Nanobody design against V-type proton ATPase subunit E

The target is V-type proton ATPase subunit E from a Christensenellaceae bacterium.

Target sequence: MDATPILTKLKEDAAKQASDIINAAKQRTDEIKQQANKRISEMRENDRVKFERESAAMQDRMLRMSELENKKDLLSSKRELVSSAFDRALELLYALPDKEKKEFFLRQILSLASGDEALQPAEKSKQLFDEHFILEINEALKKSGKNGLIRLSHDNFVSGTGFILKKDGVEINCTFEAIVNSKRQELEGEVAKILFSGDV

Starting nanobody (the binder), numbered sequentially along the chain: DVQLQASGGGSVQAGGSLRLSCVASQNIFNFFSMGWYRQVPGSQRERVALIDNGGTYYAGSVEGRFTISRDNAKNSIYLQMNNLKPEDSAVYYCRALIDGVYWGQGTQVTVSS

Folding the sequences together gives this model.
């Protein structure tokens, strides 16, 4: 009987301690769950923001690459057209009737000559520079107020169509090939400027 | 007159490669241009590639697959043809432009599927 009140109190104290331990464990468990859910939510939001940023950067890169590729295709097409145009211009010059070739040569001579140069025909046009045509050239030069002293050179013919004017160690190349090539080099320089605009 | 000798044609399976050569009878340094053309029977001759002092130029159908090059020491131009397709089958002609228009004899290229 003397032990019964002591045993009852010990049981009540142990039950209270057990209840306090369980309640503290529940509280800690709930805190851990809340922290875990908060971390998961923050990770999902960070992943969403990172994905959106990476997706936007990838789309911008793809758009820039597509724009660059379109520009390359257009410039390649323009270069092909320009090359084709100069190639065909030279073909058309070769196909000119002899009368029109002579008219072109006469205009070139009247523009460039002093009137006393040696004229060296190119091989494919040597037959056009006969004595009659040389006389015509010299008469036209006199009419324009210049000398009229162009002489046919009998030096080795150069390749091409047209002529070269020679005076005092200076040569002016008036062949179709030189004229067209000079115009192509000028225009190709302009195309290169377009290709390297801003940076190079 | 300029003479051009084309060679290097043959038969190849789709996806294969061939290299064409064209040798000129004289120094090509001062040529205005040289190039490759092709012709399928019943069609007009088509420009494939061109080389001049301004660089290299290609038809859209072959760009990125074909490469034209020049070797002045050998008086030659070449056409490297990669990733060949059946529609590339044709007779290929070398052309030079200097003081007139000059053509080589054709060389047959056949691409089987």

All structures and binding effects described here are computed, and none has been measured.

Step 1. G54→Y, in the binder's CDR2, is expected to enhance affinity greatly. The glycine only grazes target R79. The tyrosine makes a backbone hydrogen bond with R79, hydrogen-bonds to N181 and lies against R184, Q185 and E188, while binder Y57 gains a hydrogen bond to R184. A broad ring with a polar tip probably suits this patch of long, polar side chains, which glycine leaves uncovered. The variant becomes the parent sequence.

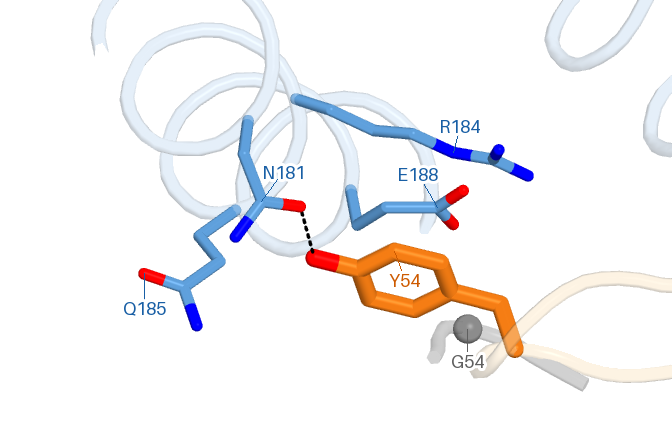
G54→Y with target N181, R184, Q185 and E188; in the close-ups the old side chain is gray, the new one orange and the target's residues blue. Here and below, any dashes link polar atoms that lie close in one sampled model; the discussion ignores those that don't recur across predictions.

Step 2. L50→F, Y54→R and Y57→H, all in CDR2, together come out behind in the prediction. F50 rests on target S83, which the leucine hardly reaches. R54 forms a salt bridge with E188 but gives up N181 and Q185. H57 keeps only R79, losing the packing on E80 and S83 and the hydrogen bond to R184, although binder N53 now bonds to that arginine. The surface lost with the tyrosines may outweigh the gains, but the changes cannot be judged separately. The parent sequence stays.

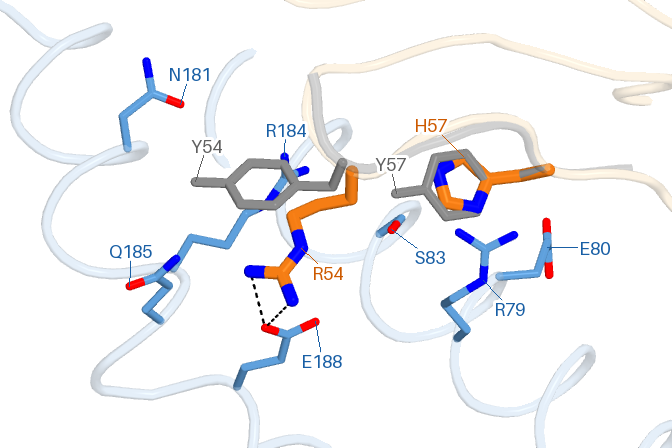
Y54→R and Y57→H with target R79, E80, S83, N181, R184, Q185 and E188.

Step 3. With D99→E in CDR3, the nanobody is predicted to bind worse. The aspartate sits against target loop residues K124 and G160. The longer glutamate makes a salt bridge with K124 but leaves G160. Meanwhile binder D1 loses its own salt bridge to K124, and binder I98 loses its backbone hydrogen bond to target Y94. The new ion pair seems merely to replace an existing one while unsettling the loop, so D99 is kept.

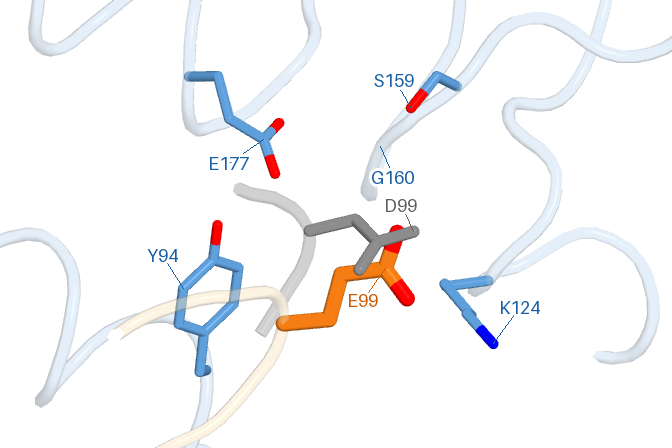
D99→E with target Y94, K124, S159, G160 and E177.

Step 4. G55→D in CDR2 is predicted to be strongly deleterious. The glycine lies at the edge of target R79, where an acid might seem welcome, yet the variant has no reliable modelled pose. Contacts therefore cannot explain the result. Glycine allows backbone angles that other residues resist, and the loop may depend on this. G55 remains.

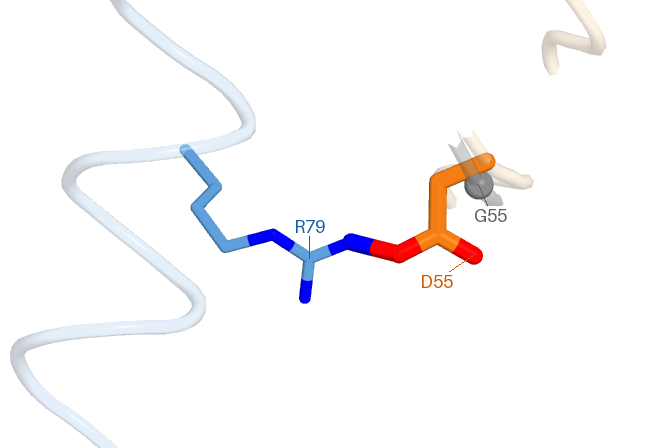
G55→D with target R79.

Step 5. G100→A in CDR3 is expected to reduce affinity. Both residues only brush target Y94, so the contacts offer no explanation. The added methyl group may restrict the turn of the loop without buying any useful packing. The change is dropped.

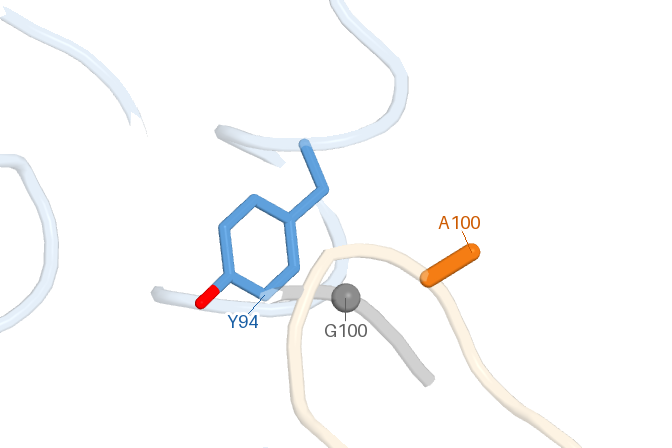
G100→A with target Y94.

Step 6. The prediction puts L50→D in CDR2 far behind the parent sequence. The leucine makes only marginal contact with target S83 and D87, and the aspartate variant cannot be placed on the target with confidence. A plausible cause is the negative charge, which would sit near D87 and be costly to shield from water. The parent sequence is unchanged.

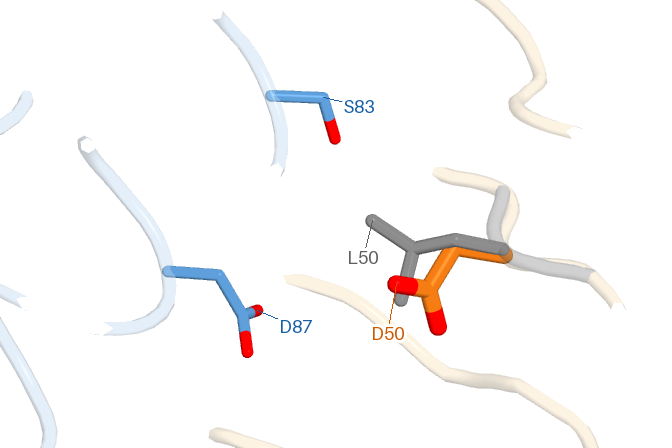
L50→D, laid onto the earlier design's pose, with target S83 and D87.

Step 7. Combining Y54→T in CDR2 with D99→A and G100→L in CDR3 is predicted to be highly damaging. No trustworthy pose emerges. Threonine is too short to cover the tyrosine's patch from target N181 to E188, alanine offers less to K124 and G160, and leucine adds bulk where even alanine was unfavorable in step 5. Any of these could contribute, and none is carried forward.

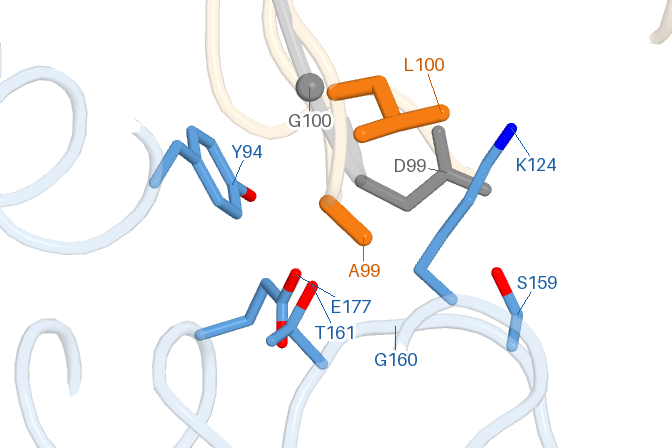
D99→A and G100→L, laid onto the earlier design's pose, with target Y94, K124, S159, G160, T161 and E177.

Step 8. A variant with S33→E in CDR1 plus D52→N and G55→E in CDR2 is predicted to bind much worse. Its placement is uncertain, leaving only the old contacts as a guide. S33 hydrogen-bonds to target D87, which would tend to repel a glutamate. D52 forms a salt bridge with target R184 that neutral asparagine cannot make. Position 55 again trades glycine for an acid, as in step 4. The effects cannot be separated, and the set is discarded.

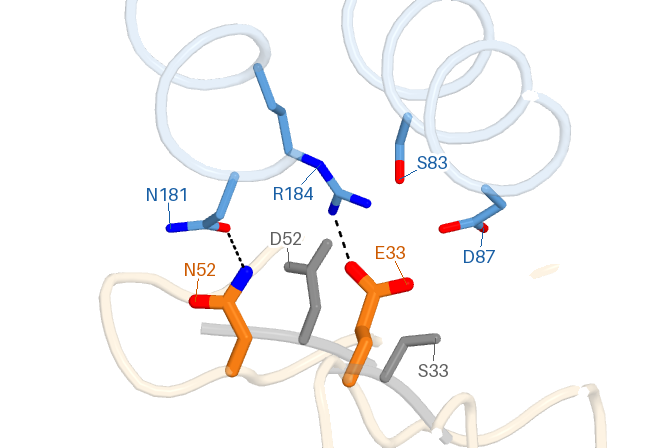
S33→E and D52→N with target S83, D87, N181 and R184.

Step 9. Y57→E in CDR2 is predicted to be deleterious. The tyrosine lies across target R79, E80 and S83 and hydrogen-bonds to R184. The glutamate retains only E80, pressing like charges together. Binder L50 and D52 pick up contacts with D87 and S83, respectively, but the framework loses the R47 salt bridge to target E80 and the E63 hydrogen bond to target S76. Repulsion and lost ring packing are the likely costs. Y57 stays.

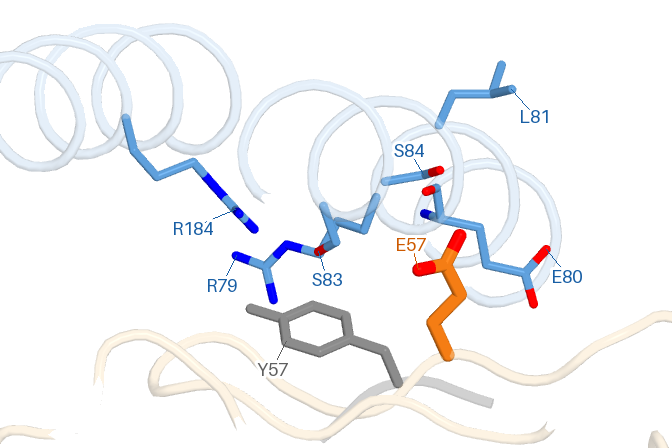
Y57→E with target R79, E80, L81, S83, S84 and R184.

Step 10. F32→W in CDR1, Y54→V in CDR2 and D99→E in CDR3 are jointly expected to reduce affinity. W32 keeps the phenylalanine's contacts with target L90, V180 and N181 and extends to E177. V54 touches only R184, a fraction of the tyrosine's patch. E99 again pairs with K124 and leaves G160, and the bond from binder I98 to target Y94 again disappears. The losses at 54 and 99 could account for the result, leaving the value of W32 unknown. The parent sequence is retained.

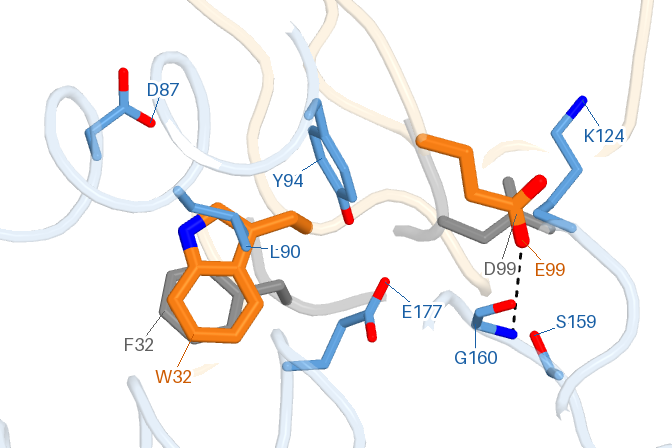
F32→W and D99→E with target D87, L90, Y94, K124, S159, G160 and E177.

Step 11. L50→W in CDR2 is predicted to be beneficial. Where leucine scarcely reaches target S83 and D87, tryptophan lies against E80 and hydrogen-bonds to S83. Binder D52 also gains a hydrogen bond to S83, while binder R47 loses its salt bridge with E80. The indole appears to fill spare room and supply a donor without adding charge. The phenylalanine of step 2 lacks that donor, and the aspartate of step 6 is small and charged. W50 enters the parent sequence.

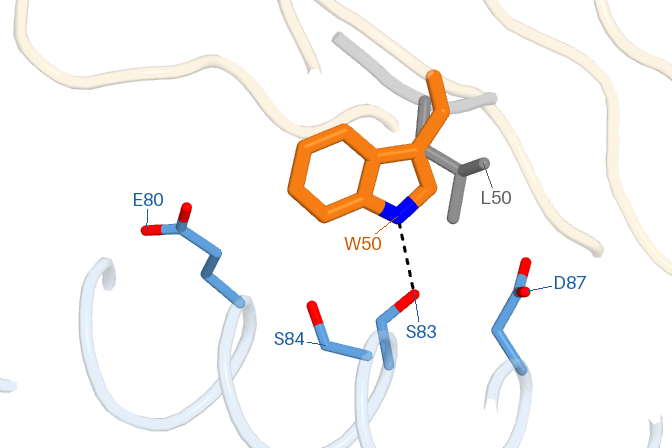
L50→W with target E80, S83, S84 and D87.

Step 12. L97→R in CDR3 is expected to reduce affinity sharply. The leucine nestles against target D87, L90 and Y94, whereas the arginine variant yields no dependable pose. Although acidic residues are nearby, the spot around L90 and Y94 is largely nonpolar and probably accommodates a long, charged side chain poorly. The change is not kept.

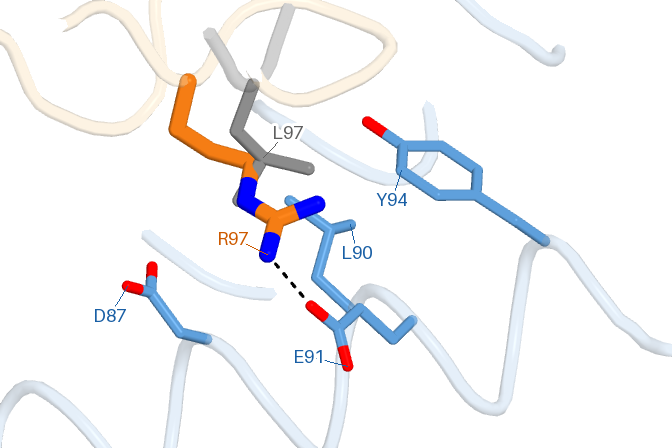
L97→R with target D87, L90, E91 and Y94.

Step 13. Together, D52→N and Y58→R in CDR2 and R95→Y in CDR3 come out far behind in the prediction. The binding mode is left unresolved. In the parent sequence, D52 bonds to target S83 and pairs with R184, R95 pairs with target D87 and E91, and Y58 only skims E80. Removing the charges at 52 and 95 is a likely cause, though neither is tested alone. The parent sequence stands.

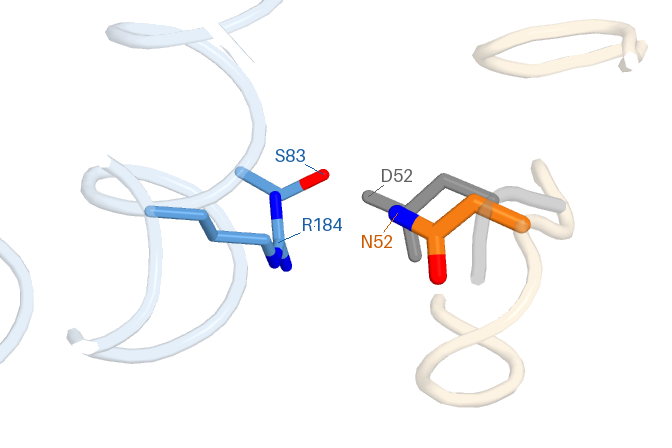
D52→N with target S83 and R184.

Step 14. V101→I in CDR3 is predicted to be neutral. Both side chains rest on target E91. Binder F32 gains contact with target D87, while binder R95 loses its salt bridge to that residue. There seems to be room for an extra methyl group but no net reward, and the parent sequence keeps valine.

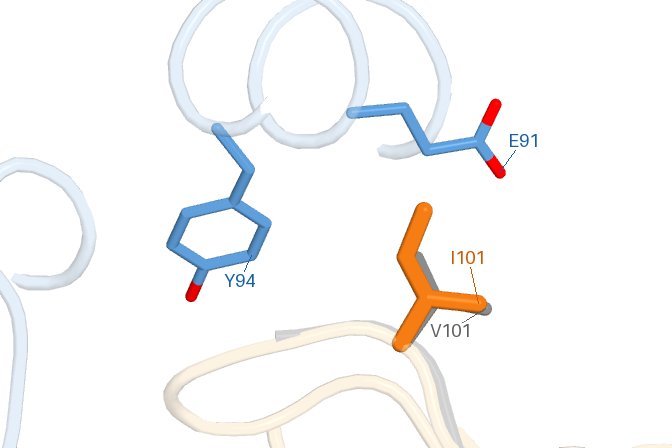
V101→I with target E91 and Y94.

Step 15. Y58→W in CDR2 is predicted to be tolerated, with essentially no change in affinity. The tyrosine is barely within reach of target E80, and the tryptophan only brushes S76 and E80. Binder R47 loses a hydrogen bond to target S84 at no evident cost. Position 58 looks too peripheral for a larger ring to matter, and the change is not adopted.

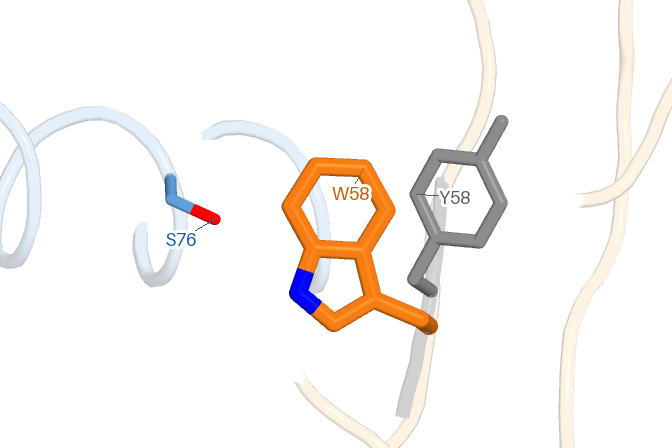
Y58→W with target S76.

Step 16. With V101→F in CDR3, the design is predicted to bind far worse. The ring extends the valine's contact with target E91 to include D87. However, binder S33 loses its hydrogen bond to D87, and binder R95 loses its salt bridge with E91. Unlike the smaller isoleucine, phenylalanine probably crowds the polar network around these acids. The parent sequence stays as it is.

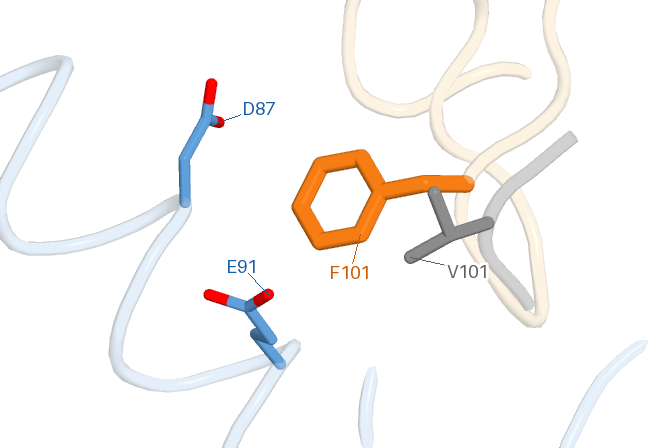
V101→F with target D87 and E91.

Step 17. Y58→A in CDR2, combined with L97→I and V101→I in CDR3, is predicted to be advantageous. A58 remains marginal to target E80. I97 holds D87 and L90 but lets go of Y94, which I101 now touches along with E91. Binder F32 gains D87, binder D99 trades K124 and G160 for a hydrogen bond to S159, and binder I98 loses its backbone bond to Y94. CDR3 may be settling into a better fit. Since V101→I alone was neutral and the other changes are not isolated, the credit belongs to the set, which is carried forward.

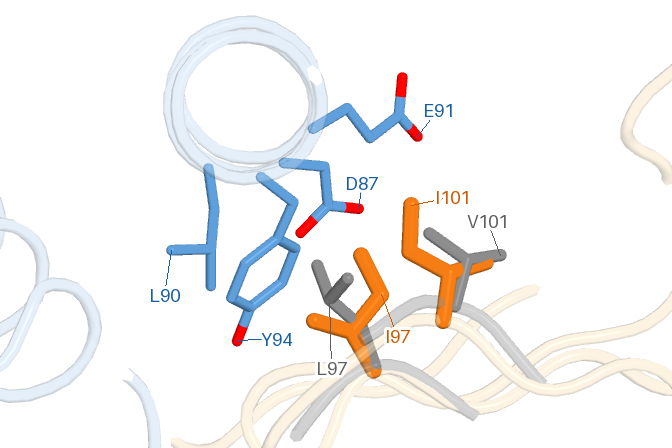
L97→I and V101→I with target D87, L90, E91 and Y94.

The best design carries L50→W, G54→Y, Y58→A, L97→I and V101→I. It is predicted to bind far better than the starting nanobody, and its interface is modelled with confidence.

Final sequence: DVQLQASGGGSVQAGGSLRLSCVASQNIFNFFSMGWYRQVPGSQRERVAWIDNYGTYAAGSVEGRFTISRDNAKNSIYLQMNNLKPEDSAVYYCRAIIDGIYWGQGTQVTVSS

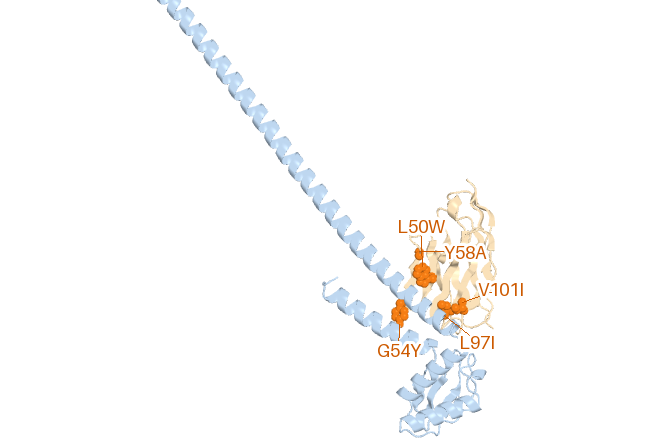
The whole final complex, with the target in pale blue, the binder in pale orange and the side chains that differ from the start as orange spheres.

The predictions favor a binder that covers the target's helical surface, R79 to Y94 and V180 to E188, with aromatic side chains able to form hydrogen bonds. In CDR2 these are W50 on target E80 and S83, Y54 on R79, R184 and E188, and Y57 on R79, E80, S83 and R184. Nonpolar side chains suit the area around target L90 and Y94: binder F32, leucine or isoleucine at 97, and valine or isoleucine at 101.

The favored designs also match the target's charges. Binder R95 pairs with D87 and E91, D52 with R184, and D1 with K124, while S33 hydrogen-bonds to D87. The evidence for these is less direct, since none is changed alone. Binder position 58 appears permissive, whereas the glycines at 55 and 100 and the short aspartate at 99 are best retained.

The predictions argue against acids at binder positions 50, 55 and 57, arginine at 97 and a bulky ring at 101. Every variant that gives up Y54 also falls behind, though always alongside other changes. Added contacts are favored where they fill open space, and tend to be disfavored where they displace the polar bonds of their neighbors.